Engineer: The target is a HAD hydrolase, with this sequence: MSEDSSDWVGVDFDSTLAYLDEWQGKFHLGKPIPAMVAFVRSLLEQGKEVRVMTARVCPDPDYTEEELEEIHRLIEDWTEEHIGTRLSATCMKDRYMIALFDDKAFHVTPNTGIVHIPEDE

The starting antibody Fv is: VH: EVQLVQSGAEVKKPGASVKVSCKASGYTFTDHYMHWVRQAPGQGLEWIGGIEPEEGFIIYRRKFQGRVTMTADTSTSTVYMELSSLRSEDTAVYYCAREDKYSLDYWGQGTLVTVSS VL: DVQVTQSPSSLSASVGDRVTITCRSSQSHSSKSASKFLSWYLHKPGKAPQLLIYEASNRASGVPDRFSGSGSGTDFTLTISSLQPEDFATYYCMQYFLHILTFGQGTKVEIK

Modelled complex:
């Protein structure tokens, strides 16, 4: 019933939650990927906290603070529209992130140095 | 009244593929994940993977990644599991099971797959 | 990653005995109390597994009240208060995490 209120699940945005073919600028967000949206909804129904883990919200010397706030708002609005719940965005993981879903990640077997690279089949 | 009815037993040679079906009835098919679990002779229950049947989200246990394919057909309320590059250690009874309340509440009758040369 | 260990691996008992089986999950997931993510199953040769207990302590429909579950965190217990002839079987716990399922290795309950 009750969950540890600190724990969260990270989900990448581009190519994971939303389609990305070509970069069309920092303010353009792709269409939702239906299977990933359904999966995130199921986690929310279980009581998990989910955050969008994305480089889009990373501080950048060429971005104004106002632009970064707009990017955060665009992602939050996108999640409200397509998932049904406003999700926070972050570019940082902390010790409370219990899982990450990301198209650019390779799994590492803990404490072994063994990296799992997807098969070429 | 919930029923999961699986396809019949299969005998295969090493290197072949097998496709097992699981037809669901008595509930709203798209409301529940479906899982596949197997038991080899003298072994415990082993989870293979799961599928969300409406949008097609799939999770495979890592050991089966690359050899297993799960699909769902909402028009017939049927899930399928195909296992390729069969080995003798894949000899097992394969079960489909419905997810509900973080558990597997209904199970198919099981499908024996025998892999022998 | 997630390991689920049952204890004992097997036991011998007589009809009428009180039987206790334990299940311990690894700490590869967070240490939060997650009692709703642990379930127990009964399995007999030639039959499909049967759900006994869901969410650590709730009996599934049709399951006799001699079966009870308890526990929290990483440690869980299935108790059979008075073993019946039909209860000689193999018992499994299962941990649920983000639609990922992990079974314990099983506990075989045999006639003494």
């Amino acid at each position: 019933m009750s969950e540890d209120s600190s724990d969260w699940v990270g989900v990448d945005f581009d190519s994971t939650l939303a389609y990305l073919d070509e970069w069309q600028g920092k303010f353009h967000l792709g269409k939702p990927i239906p299977a990933m949206v359904a999966f995130v909804r199921s986690l929310l129904e279980q009581g998990k906290e989910v955050r969008v883990m994305t480089a889009r919200v990373c501080p950048d010397p060429d971005y104004t603070e106002e632009e970064l706030e707009e990017i955060h708002r665009l992602i939050e609005d996108w999640t409200e529209e397509h998932i049904g719940t406003r999700l926070s965005a972050t570019c940082m993981k902390d010790r409370y992130m219990i899982a990450l879903f990301d198209d650019k990640a390779f799994h590492v077997t803990p404490n072994t140095g063994i990296v799992h690279i997807p098969e070429d089949e | 009244e919930v029923q999961l009815v699986q396809s019949g037993a299969e005998v295969k040679k090493p290197g072949a593929s097998v496709k097992v079906s699981c037809k669901a009835s008595g509930y709203t098919f798209t409301d529940h994940y479906m899982h596949w679990v197997r038991q080899a002779p003298g072994q415990g229950l082993e989870w293979i993977g799961g599928i969300e049947p409406e949008e097609g989200f799939i999770i495979y246990r890592r050991k089966f990644q690359g050899r297993v394919t799960m699909t769902a057909d909402t028009s017939t309320s049927t899930v399928y599991m195909e296992l390729s590059s069969l080995r003798s250690e894949d000899t097992a009874v394969y079960y489909c099971a419905r997810e509900d309340k973080y558990s597997l509440d209904y199970w198919g009758q099981g499908t024996l797959v025998t892999v022998s040369s | 990653d997630v390991q689920v260990t049952q204890s004992p691996s097997s036991l011998s008992a007589s009809v009428g005995d009180r039987v206790t089986i334990t299940c311990r999950s690894s700490q590869s997931h967070s240490s939060k109390s997650a009692s709703k993510f642990l379930s127990w199953y009964l399995h007999k040769p030639g039959k499909a597994p049967q759900l006994l207990i869901y969410e650590a302590s709730n009996r599934a429909s049709g399951v006799p009240d001699r079966f009870s579950g308890s526990g929290s965190g990483t440690d869980f217990t299935l108790t059979i208060s008075s073993l019946q002839p039909e209860d000689f079987a193999t018992y499994y716990c299962m941990q649920y995490f983000l639609h990922i399922l992990t079974f314990g290795q099983g506990t075989k309950v045999e006639i003494k």

Analyst: All the structures and binding outcomes here are computed predictions, and none comes from a measurement.

Engineer: Numbering each chain sequentially, what does light-chain L98->H in CDR-L3 do?

Analyst: It is predicted to weaken binding greatly. The leucine nestles against target V9, L43, K48 and F101, a largely hydrophobic patch. With histidine, the complex has no reliable predicted arrangement, so I can only infer that a polar ring suits this patch poorly. The starting design remains the running best.

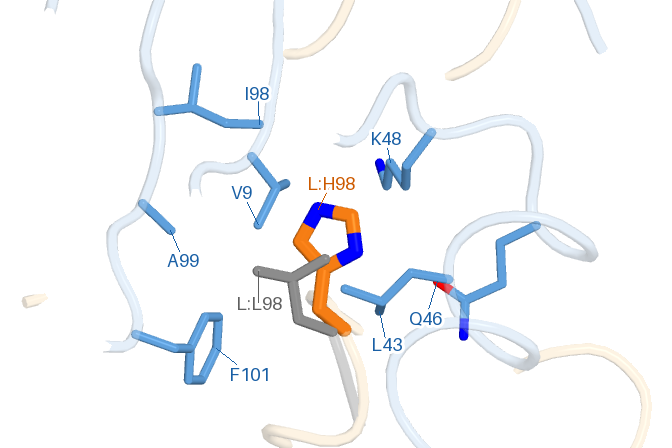
Light-chain L98->H is overlaid on the earlier design's pose, with the old side chain gray, the new one orange and target residues, including V9, L43, K48 and F101, blue. Each close-up shows one of several predicted models, with close polar atoms joined by dashes; some don't hold up in repeat predictions, and the text doesn't count them.

Engineer: And light-chain L98->E, at the same position?

Analyst: Predicted affinity decreases sharply, and again the binder cannot be placed with confidence. Putting a carboxylate where leucine meets target V9 and L43 would probably strip water from a charge with little in return, even with target K48 nearby. Leucine stays.

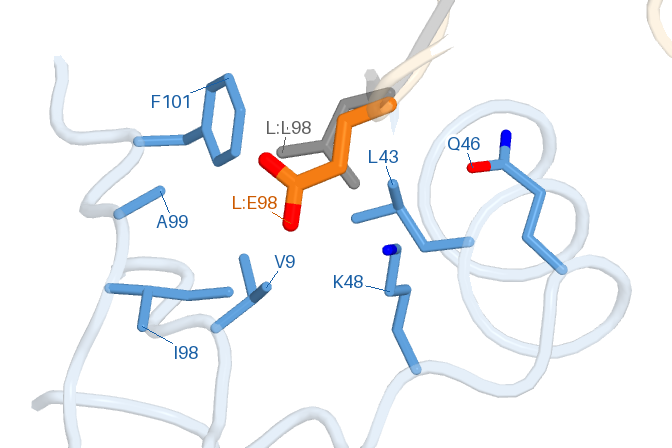
Light-chain L98->E is shown with target residues including V9, L43, K48 and F101.

Engineer: What about heavy-chain E55->V, in CDR-H2?

Analyst: That mutant is a far poorer predicted binder and is dropped. The glutamate lies against P34 and A38 on a target helix, while the valine mutant gives no trustworthy pose to compare. A short, branched side chain may lack the reach or polarity needed here, but the contacts don't settle which.

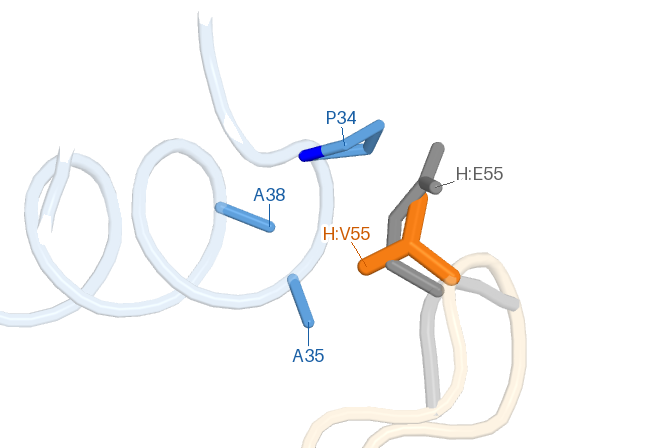
Heavy-chain E55->V appears beside target P34, A35 and A38.

Engineer: How does light-chain Y96->H in CDR-L3 fare?

Analyst: It is predicted to impair binding severely. The tyrosine both rests against target Q46 and hydrogen bonds to it. Histidine can also form hydrogen bonds, but it is shorter and may not fill the same space. That is tentative, since the mutant's placement is uncertain. The running best is unchanged.

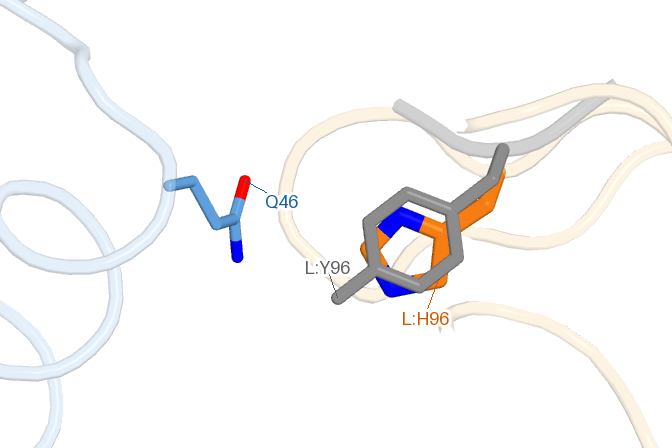
Light-chain Y96->H is shown with target Q46.

Engineer: What happens with light-chain F37->Y, in CDR-L1?

Analyst: Predicted affinity increases, and this mutant becomes the running best. Phenylalanine only grazes target Q46 and K48, whereas tyrosine hydrogen bonds to K48. Elsewhere, light-chain Y96 loses its packing against target Q46, and light-chain H99 loses its hydrogen bond to that residue. Keeping the ring while adding a hydroxyl that can engage polar groups seems to outweigh those losses.

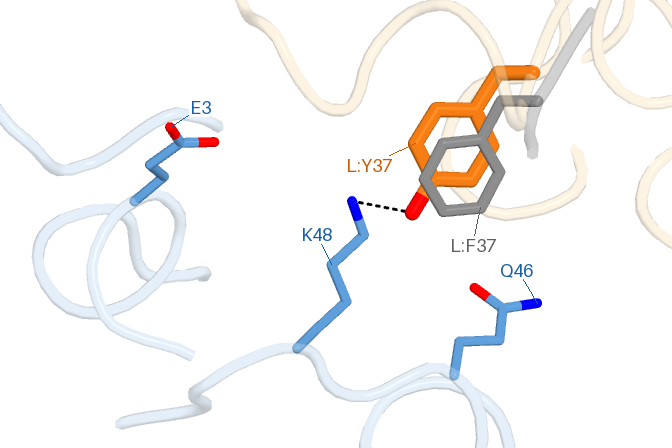
Light-chain F37->Y is drawn with target E3, Q46 and K48.

Engineer: On top of that, what does light-chain H99->T in CDR-L3 do?

Analyst: It is predicted to strengthen binding, so it is carried forward too. The histidine leans on target F39 and hydrogen bonds to target S42, while threonine hydrogen bonds to target Q46 instead.

The neighbors adjust as well. Light-chain Y37 moves its hydrogen bond from target K48 to the backbone of Q46, light-chain Y96 loses its bond to Q46, and light-chain F97 loses contact with target A99. A small polar side chain probably fits better beside Q46, although the surrounding shifts may contribute.

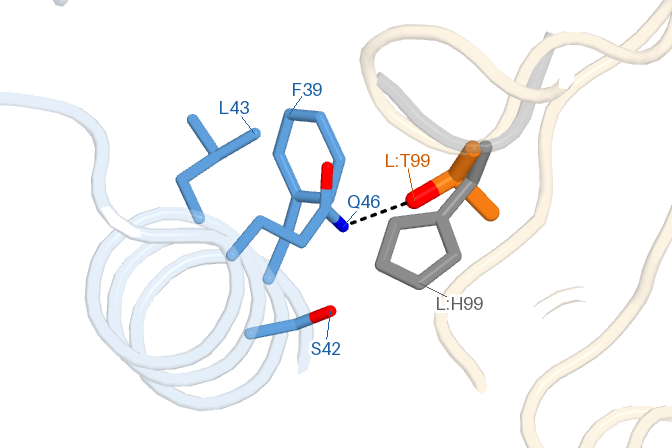
Light-chain H99->T is shown alongside target F39, S42, L43 and Q46.

Engineer: And light-chain K36->P, in CDR-L1?

Analyst: This is a better predicted binder. Although the lysine touches target M1 in the starting design, it has no consistent target contact by this stage, and neither does proline. The gain appears next door, where light-chain Y37 now presses against target Q46. Proline restricts the backbone and may help position that tyrosine, but direct contacts don't explain the result. The running best now carries light-chain K36->P/F37->Y/H99->T.

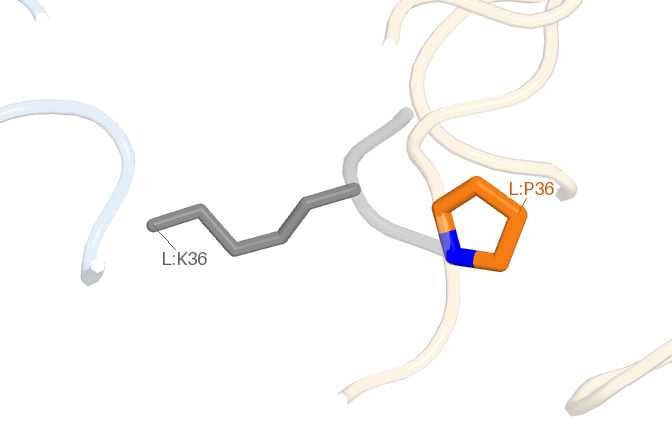
Light-chain K36->P is shown with the old binder overlaid on the new pose and no target residue near enough to draw.

Engineer: What about light-chain S33->N, in the same loop?

Analyst: Predicted affinity is about the same. Serine hydrogen bonds to target D7 through its own backbone, whereas asparagine simply lies against D7. The exchange appears roughly neutral, and the running best keeps serine.

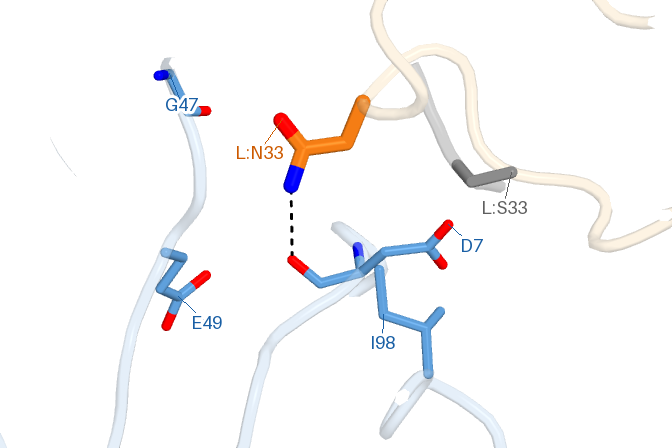
Light-chain S33->N appears with target D7, G47, E49 and I98.

Engineer: How does heavy-chain Y102->D in CDR-H3 turn out?

Analyst: It is predicted to diminish binding and is not kept. Tyrosine packs against target Q46 and hydrogen bonds to the backbone of target E45, while aspartate hardly reaches Q46. Light-chain Y37 also loses its packing there.

New hydrogen bonds form from heavy-chain Y33 to target S42, light-chain K32 to the backbone of target S5, and light-chain Y96 to target Q46, but they do not compensate. The likely cost is lost packing around Q46, perhaps compounded by a negative charge near E45.

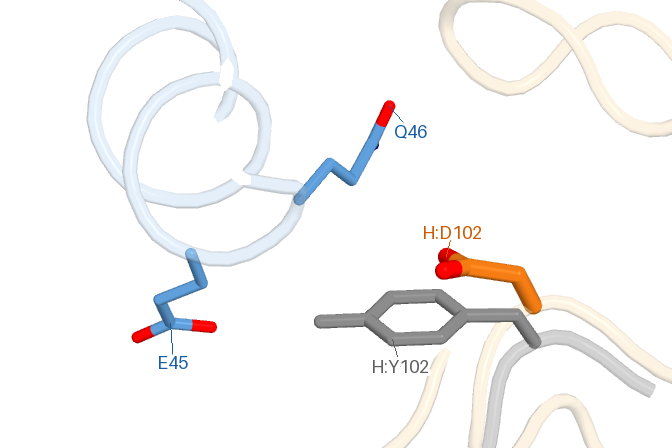
Heavy-chain Y102->D is shown with target E45 and Q46.

Engineer: And heavy-chain Y102->I?

Analyst: That leaves predicted binding essentially unchanged, so tyrosine stays. Isoleucine gives up the hydrogen bond to the backbone of target E45 but still sits against target Q46, and light-chain Y96 regains its bond to Q46. Taken with the aspartate mutant, this suggests that nonpolar bulk against Q46 matters more here than the bond to E45.

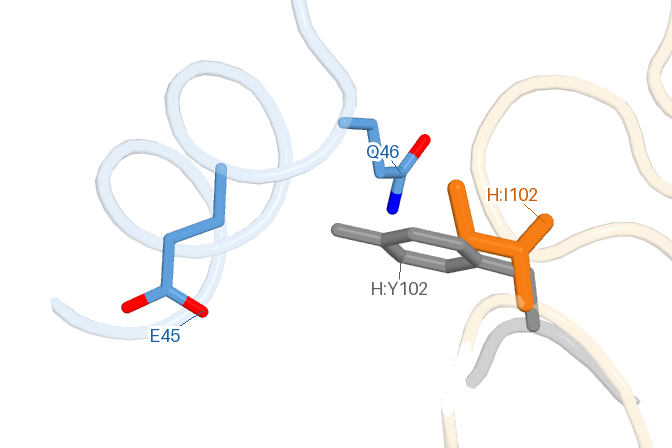
Heavy-chain Y102->I is drawn beside target E45 and Q46.

Engineer: What does heavy-chain F57->L in CDR-H2 do?

Analyst: Predicted affinity decreases. Phenylalanine spans A35, M36 and F39 on the target helix, and leucine keeps A35 and F39 but misses M36. Both side chains are hydrophobic, so the broad, flat ring probably just covers this surface better. The running best retains it.

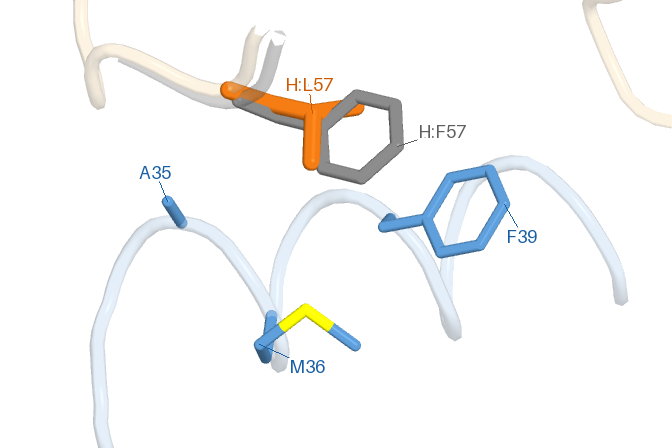
Heavy-chain F57->L is shown with target A35, M36 and F39.

Engineer: Back in CDR-L1, what about light-chain S33->P?

Analyst: It is neither a better nor a poorer predicted binder, and it is not adopted. Proline has no backbone NH to donate, and the serine's hydrogen bond to target D7 disappears with no lasting contact in its place. Meanwhile, light-chain H29 meets target P110, light-chain K32 forms a salt bridge with target D7, and the backbone of light-chain A34 hydrogen bonds to target K48. The loop seems able to trade one set of contacts for another.

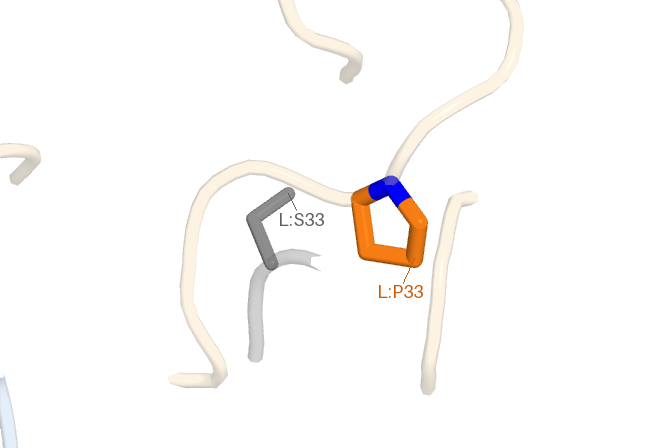
Light-chain S33->P is shown with the old binder superimposed on the new pose and no target residue within drawing range.

Engineer: And its neighbor, light-chain K32->P?

Analyst: Predicted affinity holds roughly level, so the running best stands. The lysine only brushes target D4 and D7, and proline makes no persistent contact. Light-chain A34 gains contact with target D7, and the backbone of light-chain S35 hydrogen bonds to target K48. Despite the nearby acidic residues, the lysine's charge apparently contributes little.

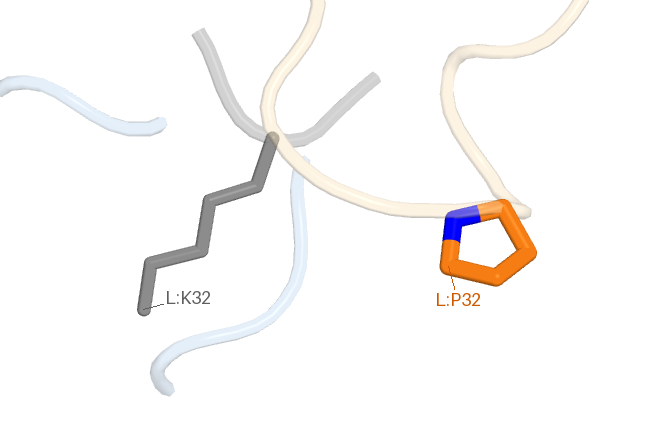
Light-chain K32->P appears with the old binder placed on the new pose and no target residue close enough to show.

Engineer: What happens with light-chain T99->L, in CDR-L3?

Analyst: The substitution is predicted to weaken binding greatly. Threonine's hydrogen bond to target Q46 is lost, and leucine rests on target F39 instead. Heavy-chain Y33 gains a hydrogen bond to target S42 without rescuing the mutant. Histidine and leucine both reach F39 and both fare worse than threonine, which suggests that this position favors a small polar partner for Q46. Threonine stays.

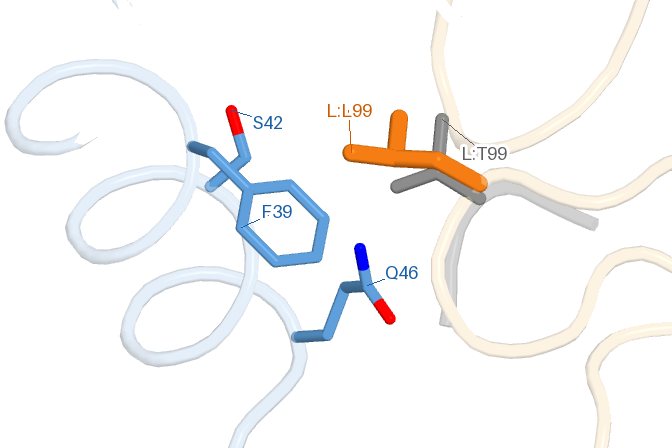
Light-chain T99->L is drawn with target F39, S42 and Q46.

Engineer: And light-chain L98->F, in that same loop?

Analyst: It is a much poorer predicted binder, and leucine is retained. In the running best, leucine contacts target V9, L43 and K48. Phenylalanine keeps those, adds target I98 and A99, and hydrogen bonds through its backbone to target Q46, while light-chain F97 loses its contact with target I98. The contacts alone don't explain so large a drop. The bigger ring may crowd the patch and displace its neighbor, so touching more residues need not mean fitting better.

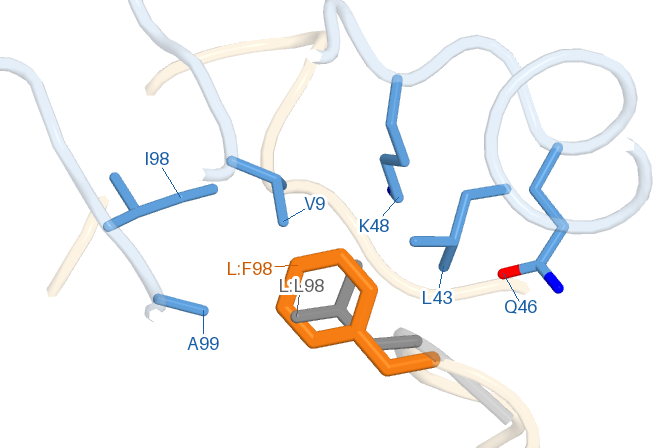
Light-chain L98->F is shown among target V9, L43, Q46, K48, I98 and A99.

Engineer: Which design comes out best overall?

Analyst: The one carrying light-chain K36->P/F37->Y/H99->T, with the heavy chain unchanged. It is a far better predicted binder than the starting design, although confidence in its modelled interface is moderate.

Its sequence is: VH: EVQLVQSGAEVKKPGASVKVSCKASGYTFTDHYMHWVRQAPGQGLEWIGGIEPEEGFIIYRRKFQGRVTMTADTSTSTVYMELSSLRSEDTAVYYCAREDKYSLDYWGQGTLVTVSS VL: DVQVTQSPSSLSASVGDRVTITCRSSQSHSSKSASPYLSWYLHKPGKAPQLLIYEASNRASGVPDRFSGSGSGTDFTLTISSLQPEDFATYYCMQYFLTILTFGQGTKVEIK

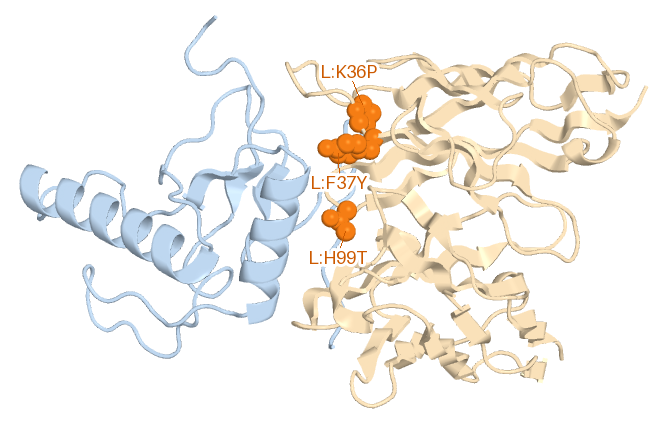
The whole final complex shows the target in pale blue and the binder in pale orange, with the side chains that differ from the start as orange spheres.

Engineer: So what does this target want from a binder?

Analyst: The predictions favor well-fitted hydrophobic contacts beside a cluster of partners for target Q46. At light-chain 98, they prefer leucine against target V9, L43 and K48 over the polar, charged and larger aromatic alternatives tried. At heavy-chain 57, they prefer an aromatic ring across target A35, M36 and F39.

Around target Q46, they favor a small hydrogen-bonding threonine at light-chain 99, tyrosines at light-chain 37 and 96, and a bulky uncharged residue such as tyrosine or isoleucine at heavy-chain 102. Proline at light-chain 36 seems to help indirectly, while light-chain 32 and 33 tolerate the substitutions tried without benefit.

The predictions argue against valine in place of heavy-chain E55 beside target P34 and A38, aspartate at heavy-chain 102, histidine at light-chain 96, and extra bulk at light-chain 98 or 99.